Minibinder variants against a Niallia DUF5082 protein

The target is a DUF5082 domain-containing protein from Niallia. Its binding site is mostly helical, with a stretch of loop, and mixes hydrophobic side chains with charged ones.

Target sequence: MSIFYYYGLLQEKEDQLRRLKNGKSDLQAIKHEMTSYSDNVVKPDLSASTWHGTLAVEFENIRTKGAFQQYQDIEIKQLPNRLSEISEKINSLQSEMSSIRHTIHELEEEREKEMRRRQEKN

Starting binder, 90 residues long: MTEEQEKEIKELIEKFQEYYKKFKGKKNGPLFIVVAIAIIFIKVVKIISKNKKKIKPGLSLFLFLRRLFELLSKVTGPNEEFEELFKELD

Predicted complex (target, then binder):
């Protein structure tokens, strides 16, 4: 593989790392906003003041059990799991980039030796 | 509340149950379900209420979730099922 292949690969990995870090920061901000908004997810209560009956009770159960439980699942389970996955990808990507930098360093040494030989012939 | 209004609301609840079954267990399923509930809340309030001020919390939640989806799309790419769902209030 040429040294230029590895330069290109490293740049692709650096771009990917930047996007992952930005995405992680954005998701952390979203999680914070969801925690702050949590009390508002089921407001206002319609069944007591506006609407009565069996159908109203059924709808309010959908809001409290459906919306609130799913919202908490996102906030407490899904977002933390996603953040953990992104952190693992960042760590793996950084390890790959370290290996690529090592390979580039070795190839740069060989390229410098070859350029000296060319200068000596000219 | 009229017989027609009760029928409309029952149909909305059944539609939610269909969405719940379809998206339960999927990667973005919880977010889809919360958006669907916010939309259905707004539609139910429009059916039963003379006072449209009671739709503001549902609209606030809907707009918050739309912004959340837009941020997630930067990480995961676009999702046509969400785009269709967000159009239900248009």
């Amino acid at each position: 593989m040429s040294i230029f292949y590895y330069y290109g690969l490293l740049q692709e990995k650096e771009d990917q790392l930047r996007r992952l870090k930005n995405g992680k920061s954005d998701l952390q901000a979203i999680k914070h906003e969801m925690t702050s908004y949590s009390d508002n997810v089921v407001k206002p209560d319609l069944s007591a003041s506006t609407w009565h009956g069996t159908l109203a009770v059924e709808f309010e159960n959908i809001r409290t059990k459906g919306a609130f439980q799913q919202y908490q699942d996102i906030e407490i389970k899904q977002l933390p799991n996603r953040l953990s996955e992104i952190s693992e990808k960042i760590n793996s990507l950084q390890s790959e980039m370290s290996s690529i930098r090592h390979t580039i360093h070795e190839l740069e040494e060989e390229r410098e030796k070859e350029m000296r030989r060319r200068q000596e012939k000219n | 509340m009229t017989e027609e209004q009760e029928k409309e609301i029952k149909e909305l609840i059944e539609k939610f149950q269909e969405y719940y079954k379809k998206f339960k267990g999927k990667k973005n399923g919880p977010l889809f379900i919360v958006v669907a509930i916010a939309i259905i809340f707004i539609k139910v309030v429009k059916i039963i209420s003379k006072n449209k001020k009671k739709i503001k919390p549902g609209l606030s939640l809907f707009l918050f979730l739309r912004r959340l989806f837009e941020l997630l799309s930067k990480v995961t790419g676009p999702n046509e099922e969400f785009e269709e769902l967000f159009k239900e209030l248009d």

Every structure and binding outcome here is computed, and none is measured. Each mutant is built on and compared with the baseline, the best design so far, which is initially the starting binder.

1. In simulations of the complex, the F41Y mutant is predicted to bind less favorably than the baseline. Binder Phe41, on helix 2, lies against target Leu46, Phe59 and Arg63. Tyrosine adds a hydroxyl that may be costly to bury there, but the mutant has no reliable predicted placement to confirm this.

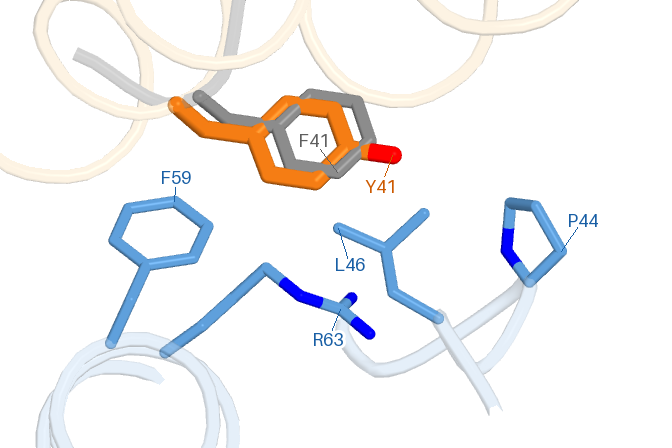
F41Y beside target Pro44, Leu46, Phe59 and Arg63, with the old side chain gray, the new one orange and target residues blue. Only one of the repeated predictions is pictured each time, with dashes for its possible hydrogen bonds; some don't hold up in repeat predictions, and the text doesn't count them.

2. When I13F + V44L + L61I is introduced, predicted binding weakens. In the baseline, binder Ile13 meets target Glu58 and Ile62, binder Val44 meets target Trp51 and Phe59, and binder Leu61 meets target Tyr37. All three stay hydrophobic, which suggests a problem of shape, but the mutant's position is uncertain and no substitution can be singled out.

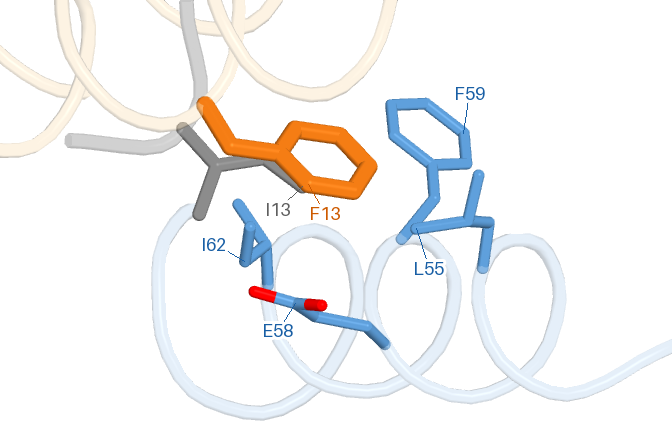
I13F with target Leu55, Glu58, Phe59 and Ile62.

3. E6V + V44W + K54S modifies all three helices, and computed affinity falls. Binder Glu6 originally touches target Leu55, and binder Lys54 hydrogen-bonds to target Thr50. Serine may be too short to keep that bond, and tryptophan too large for the space binder Val44 fills. No dependable model of the complex separates these possibilities.

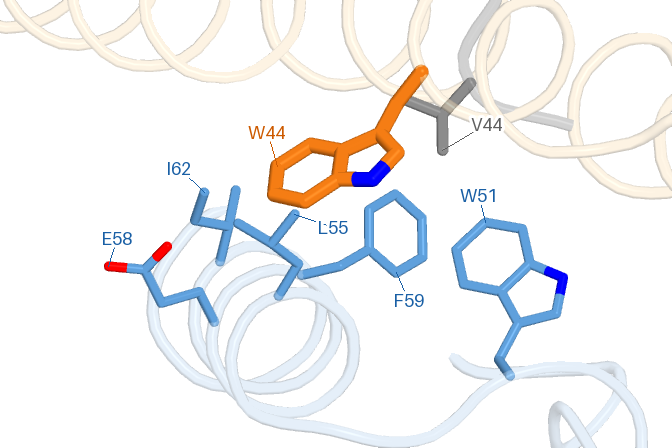
V44W near target Trp51, Leu55, Phe59 and Ile62.

4. I33Q + V44Y + S60M is expected to impair binding. Binder Ile33 rests on target Gln70 in the baseline, and binder Ser60 hydrogen-bonds to target Tyr37. Methionine lacks the serine hydroxyl, and position 44 again gains bulk. Either could matter, as could the polar glutamine, but the new contacts are unresolved.

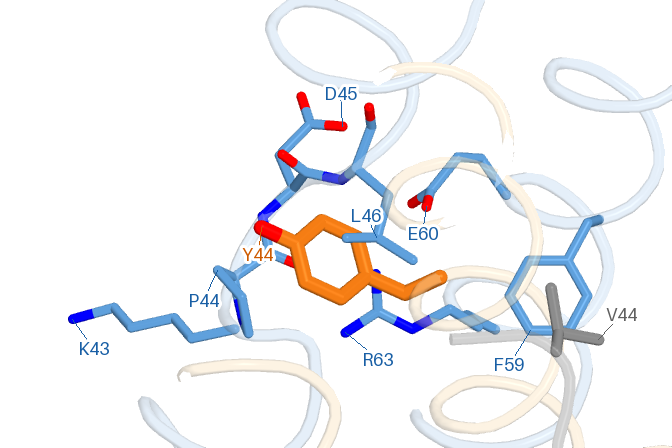
V44Y, laid onto the earlier design's pose, with target Pro44, Leu46, Phe59 and Arg63.

5. Once F64M + L68M + L71Y is made, the modelled interaction is undermined. Along binder helix 3, Phe64 covers target Glu33 and Met34, while binder Leu68 and Leu71 share target Ile30. Two flexible methionines and a larger, more polar tyrosine may fit this strip less well, although the mutant cannot be placed with confidence.

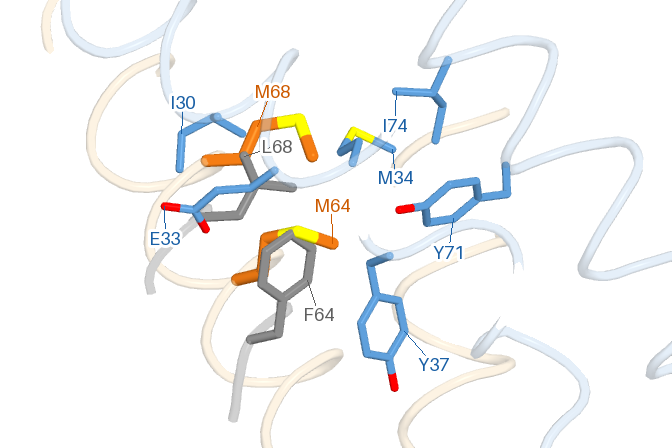
F64M and L68M with target Ile30, Glu33, Met34 and Tyr37.

6. Following P57L, the predicted complex is about equally stable. Leucine on binder helix 3 touches target Pro44 just as proline does, while binder Val45 loses contact with target Leu46. The larger side chain finds no additional partner, and the substitution is not kept.

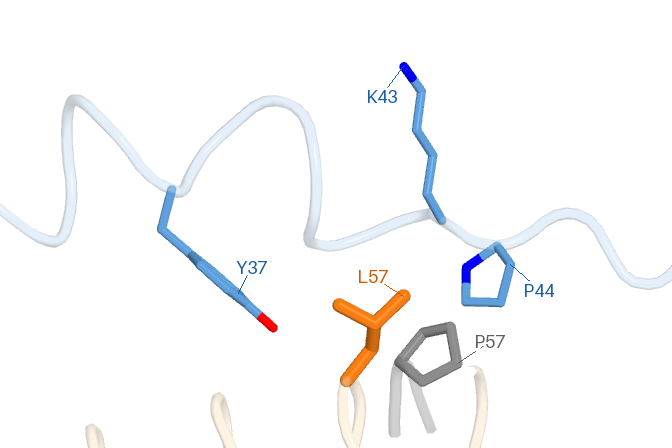
P57L beside target Tyr37, Lys43 and Pro44.

7. The E6F + F41Y + V44E mutant is predicted to bind less favorably, and no trustworthy arrangement of the complex emerges. F41Y is already unfavorable alone. Glutamate also puts a charge where binder Val44 meets the rings of target Trp51 and Phe59, a plausible further cost. The effect of replacing binder Glu6, next to target Leu55, is unknown.

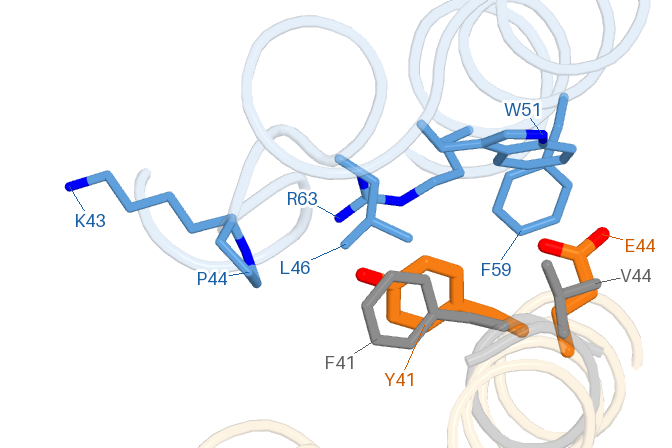
F41Y and V44E, laid onto the earlier design's pose, with target Leu46, Trp51, Phe59 and Arg63.

8. When L72I is introduced, computed binding weakens. Binder Leu72, on helix 3, only grazes target Leu27, and the mutant's placement is unreliable, so contacts do not explain the result. Isoleucine branches closer to the backbone and may suit the helix less well.

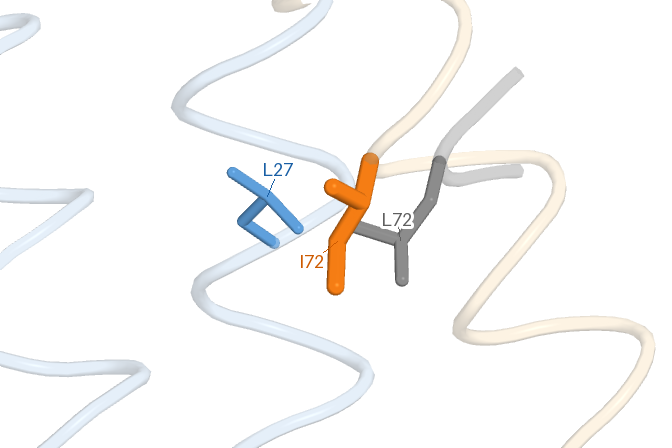
L72I with target Leu27.

9. I37F modifies helix 2, and predicted affinity rises sharply. Binder Ile37 contacts target Ile62, Arg63 and Ala67; phenylalanine keeps these and also reaches target Phe59. The ring likely fills hydrophobic space that isoleucine leaves open. Elsewhere, binder Ile13, Tyr20 and Pro57 gain contacts with target Phe59, Gly66 and Asn40, respectively. This mutant becomes the baseline.

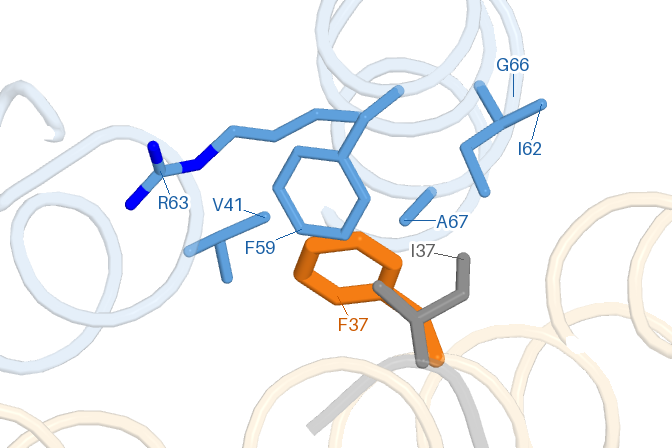
I37F among target Phe59, Ile62, Arg63 and Ala67.

10. V75F is predicted to impair binding. Binder Val75, on helix 3, sits against target Ile86, whereas phenylalanine merely brushes target Leu27. Binder Gln17 gains target Ile62, but binder Leu71 and Pro57 lose target Leu27 and Asn40, respectively. The added bulk appears to disturb packing without finding a pocket of its own.

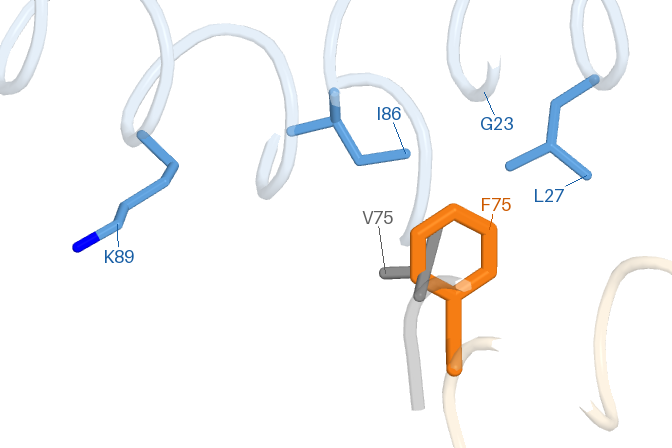
V75F with target Gly23, Leu27, Ile86 and Lys89.

11. Once R67M is made, the modelled interaction weakens. Binder Arg67, on helix 3, forms a salt bridge with target Glu33, which methionine trades for hydrophobic contact with target Ile30 and Met34. Binder Pro57 and Leu61 also lose contacts. Gains elsewhere, including a salt bridge from binder Lys74 to target Asp26, apparently do not compensate.

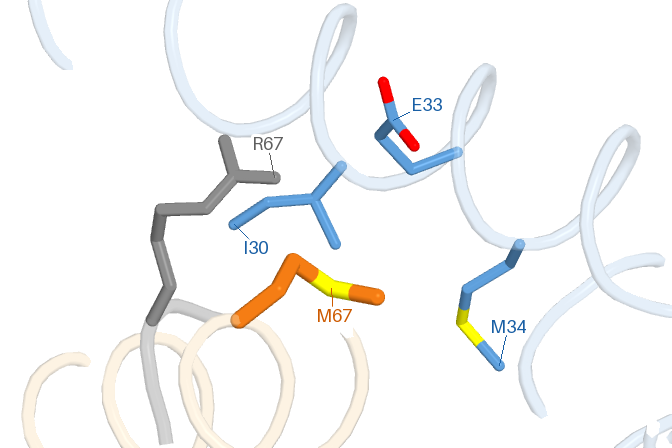
R67M beside target Ile30, Glu33 and Met34.

12. Following L63D, the computed complex is less stable. Neither side chain at binder position 63 steadily contacts the target, so the effect is presumably indirect. Aspartate is charged and a poor helix former, and may unsettle helix 3. On that helix, binder Pro57 loses target Asn40 and Pro44, and target Tyr71 exchanges binder Leu61 for binder Phe64.

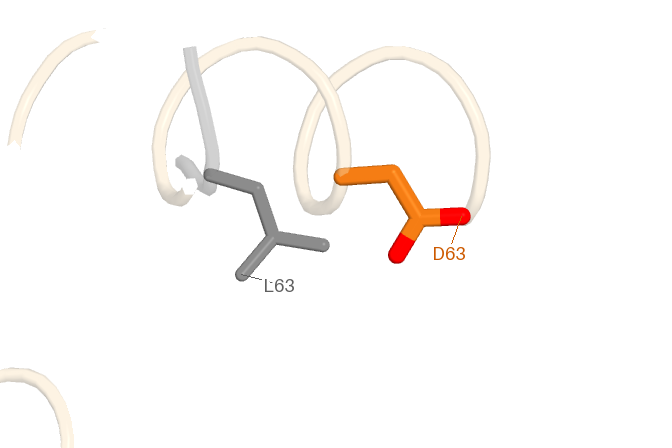
L63D, with no target residue close enough to be drawn.

13. In simulations, the F16V mutant is predicted to bind far less favorably. Binder Phe16, on helix 1, spans target Ile62 and Gly66, while valine scarcely reaches Ile62. Glycine has no side chain, so covering this surface probably takes a large binder residue. Binder Glu6, Ile13 and Tyr20 lose contacts too, suggesting that helix 1 loosens despite a new hydrogen bond from binder Gln17 to target Glu58.

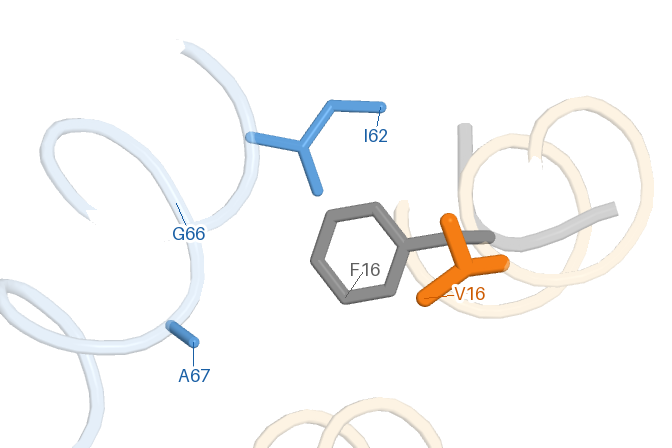
F16V with target Ile62, Gly66 and Ala67.

14. When I9A + F69Y + T76D is introduced, predicted binding improves. Binder Thr76, on helix 3, hardly meets target Arg82, but aspartate forms a salt bridge with it. On helix 1, binder Ala9 keeps the isoleucine's contact with target Trp51 and gives up target Leu55. Binder position 69 has no steady target contact before or after. The charge pair is a plausible source of the gain, but no mutant isolates it. All three substitutions enter the baseline.

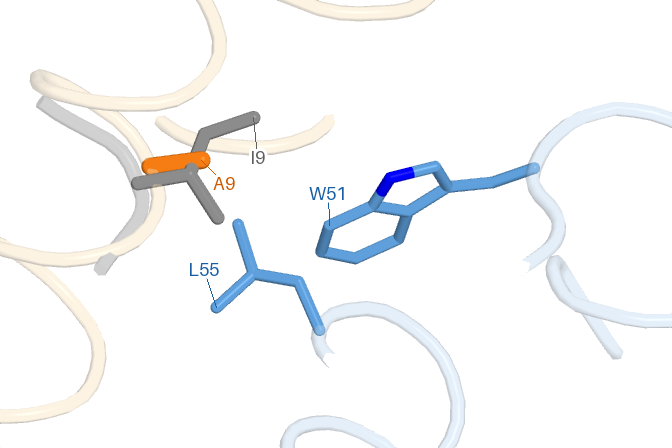
I9A beside target Trp51 and Leu55.

15. Q17K modifies helix 1, and computed affinity holds roughly steady. Lysine keeps the glutamine's contact with target Ile62 and adds a salt bridge to target Glu58. However, binder Glu14 now lies close to the same glutamate, and their repulsion may offset the gain. The baseline is unchanged.

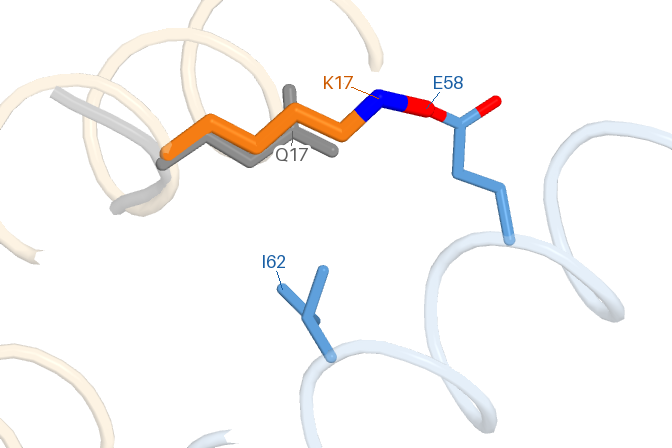
Q17K with target Glu58 and Ile62.

16. I40L is expected to make little difference to binding. Binder Ile40, on helix 2, has no consistent target partner, whereas leucine reaches target Phe59. Binder Ile13 gains target Glu58, but binder Phe16 and Tyr20 lose target Gly66 and Gln70, respectively. These shifts may cancel, and the substitution is not kept.

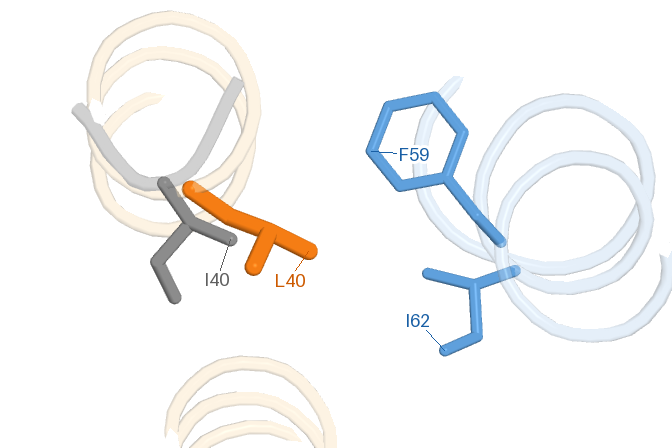
I40L near target Phe59 and Ile62.

The best design overall is mutant 14, which carries I9A + I37F + F69Y + T76D and is predicted to bind far better than the starting binder.

Final sequence: MTEEQEKEAKELIEKFQEYYKKFKGKKNGPLFIVVAFAIIFIKVVKIISKNKKKIKPGLSLFLFLRRLYELLSKVDGPNEEFEELFKELD

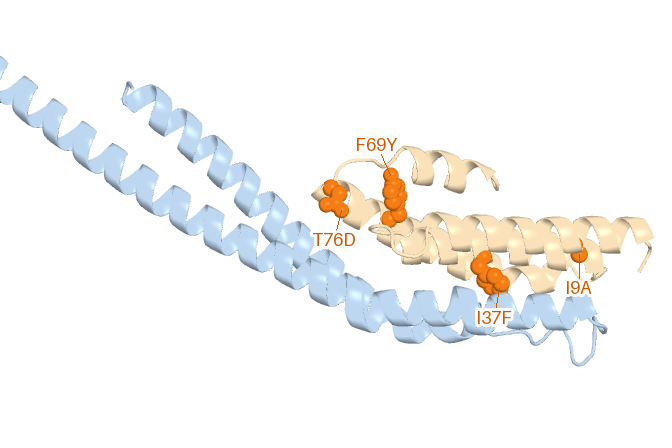
The whole final complex, with the target pale blue, the binder pale orange and side chains that differ from the start as orange spheres.

The predictions favor a binder that covers the target helix from Phe59 to Ala67 with large hydrophobic side chains. Phenylalanine at binder positions 16 and 37 has the strongest support, and at position 41 it is preferred over tyrosine. Binder Val44, against target Trp51 and Phe59, seems best kept small and nonpolar, although its replacements all come with other substitutions.

On binder helix 3, the favored design keeps Phe64, Leu68, Leu71 and Leu72 along target Leu27, Ile30 and Met34. Complementary charges accompany this strip: binder Arg67 pairs with target Glu33 and, with a less certain benefit, binder Asp76 with target Arg82.

The predictions disfavor valine at binder position 16, aspartate at 63, methionine at 67, isoleucine at 72 and phenylalanine at 75. An added contact, as at binder positions 17 and 40, need not improve predicted binding, so it should be weighed against what changes around it.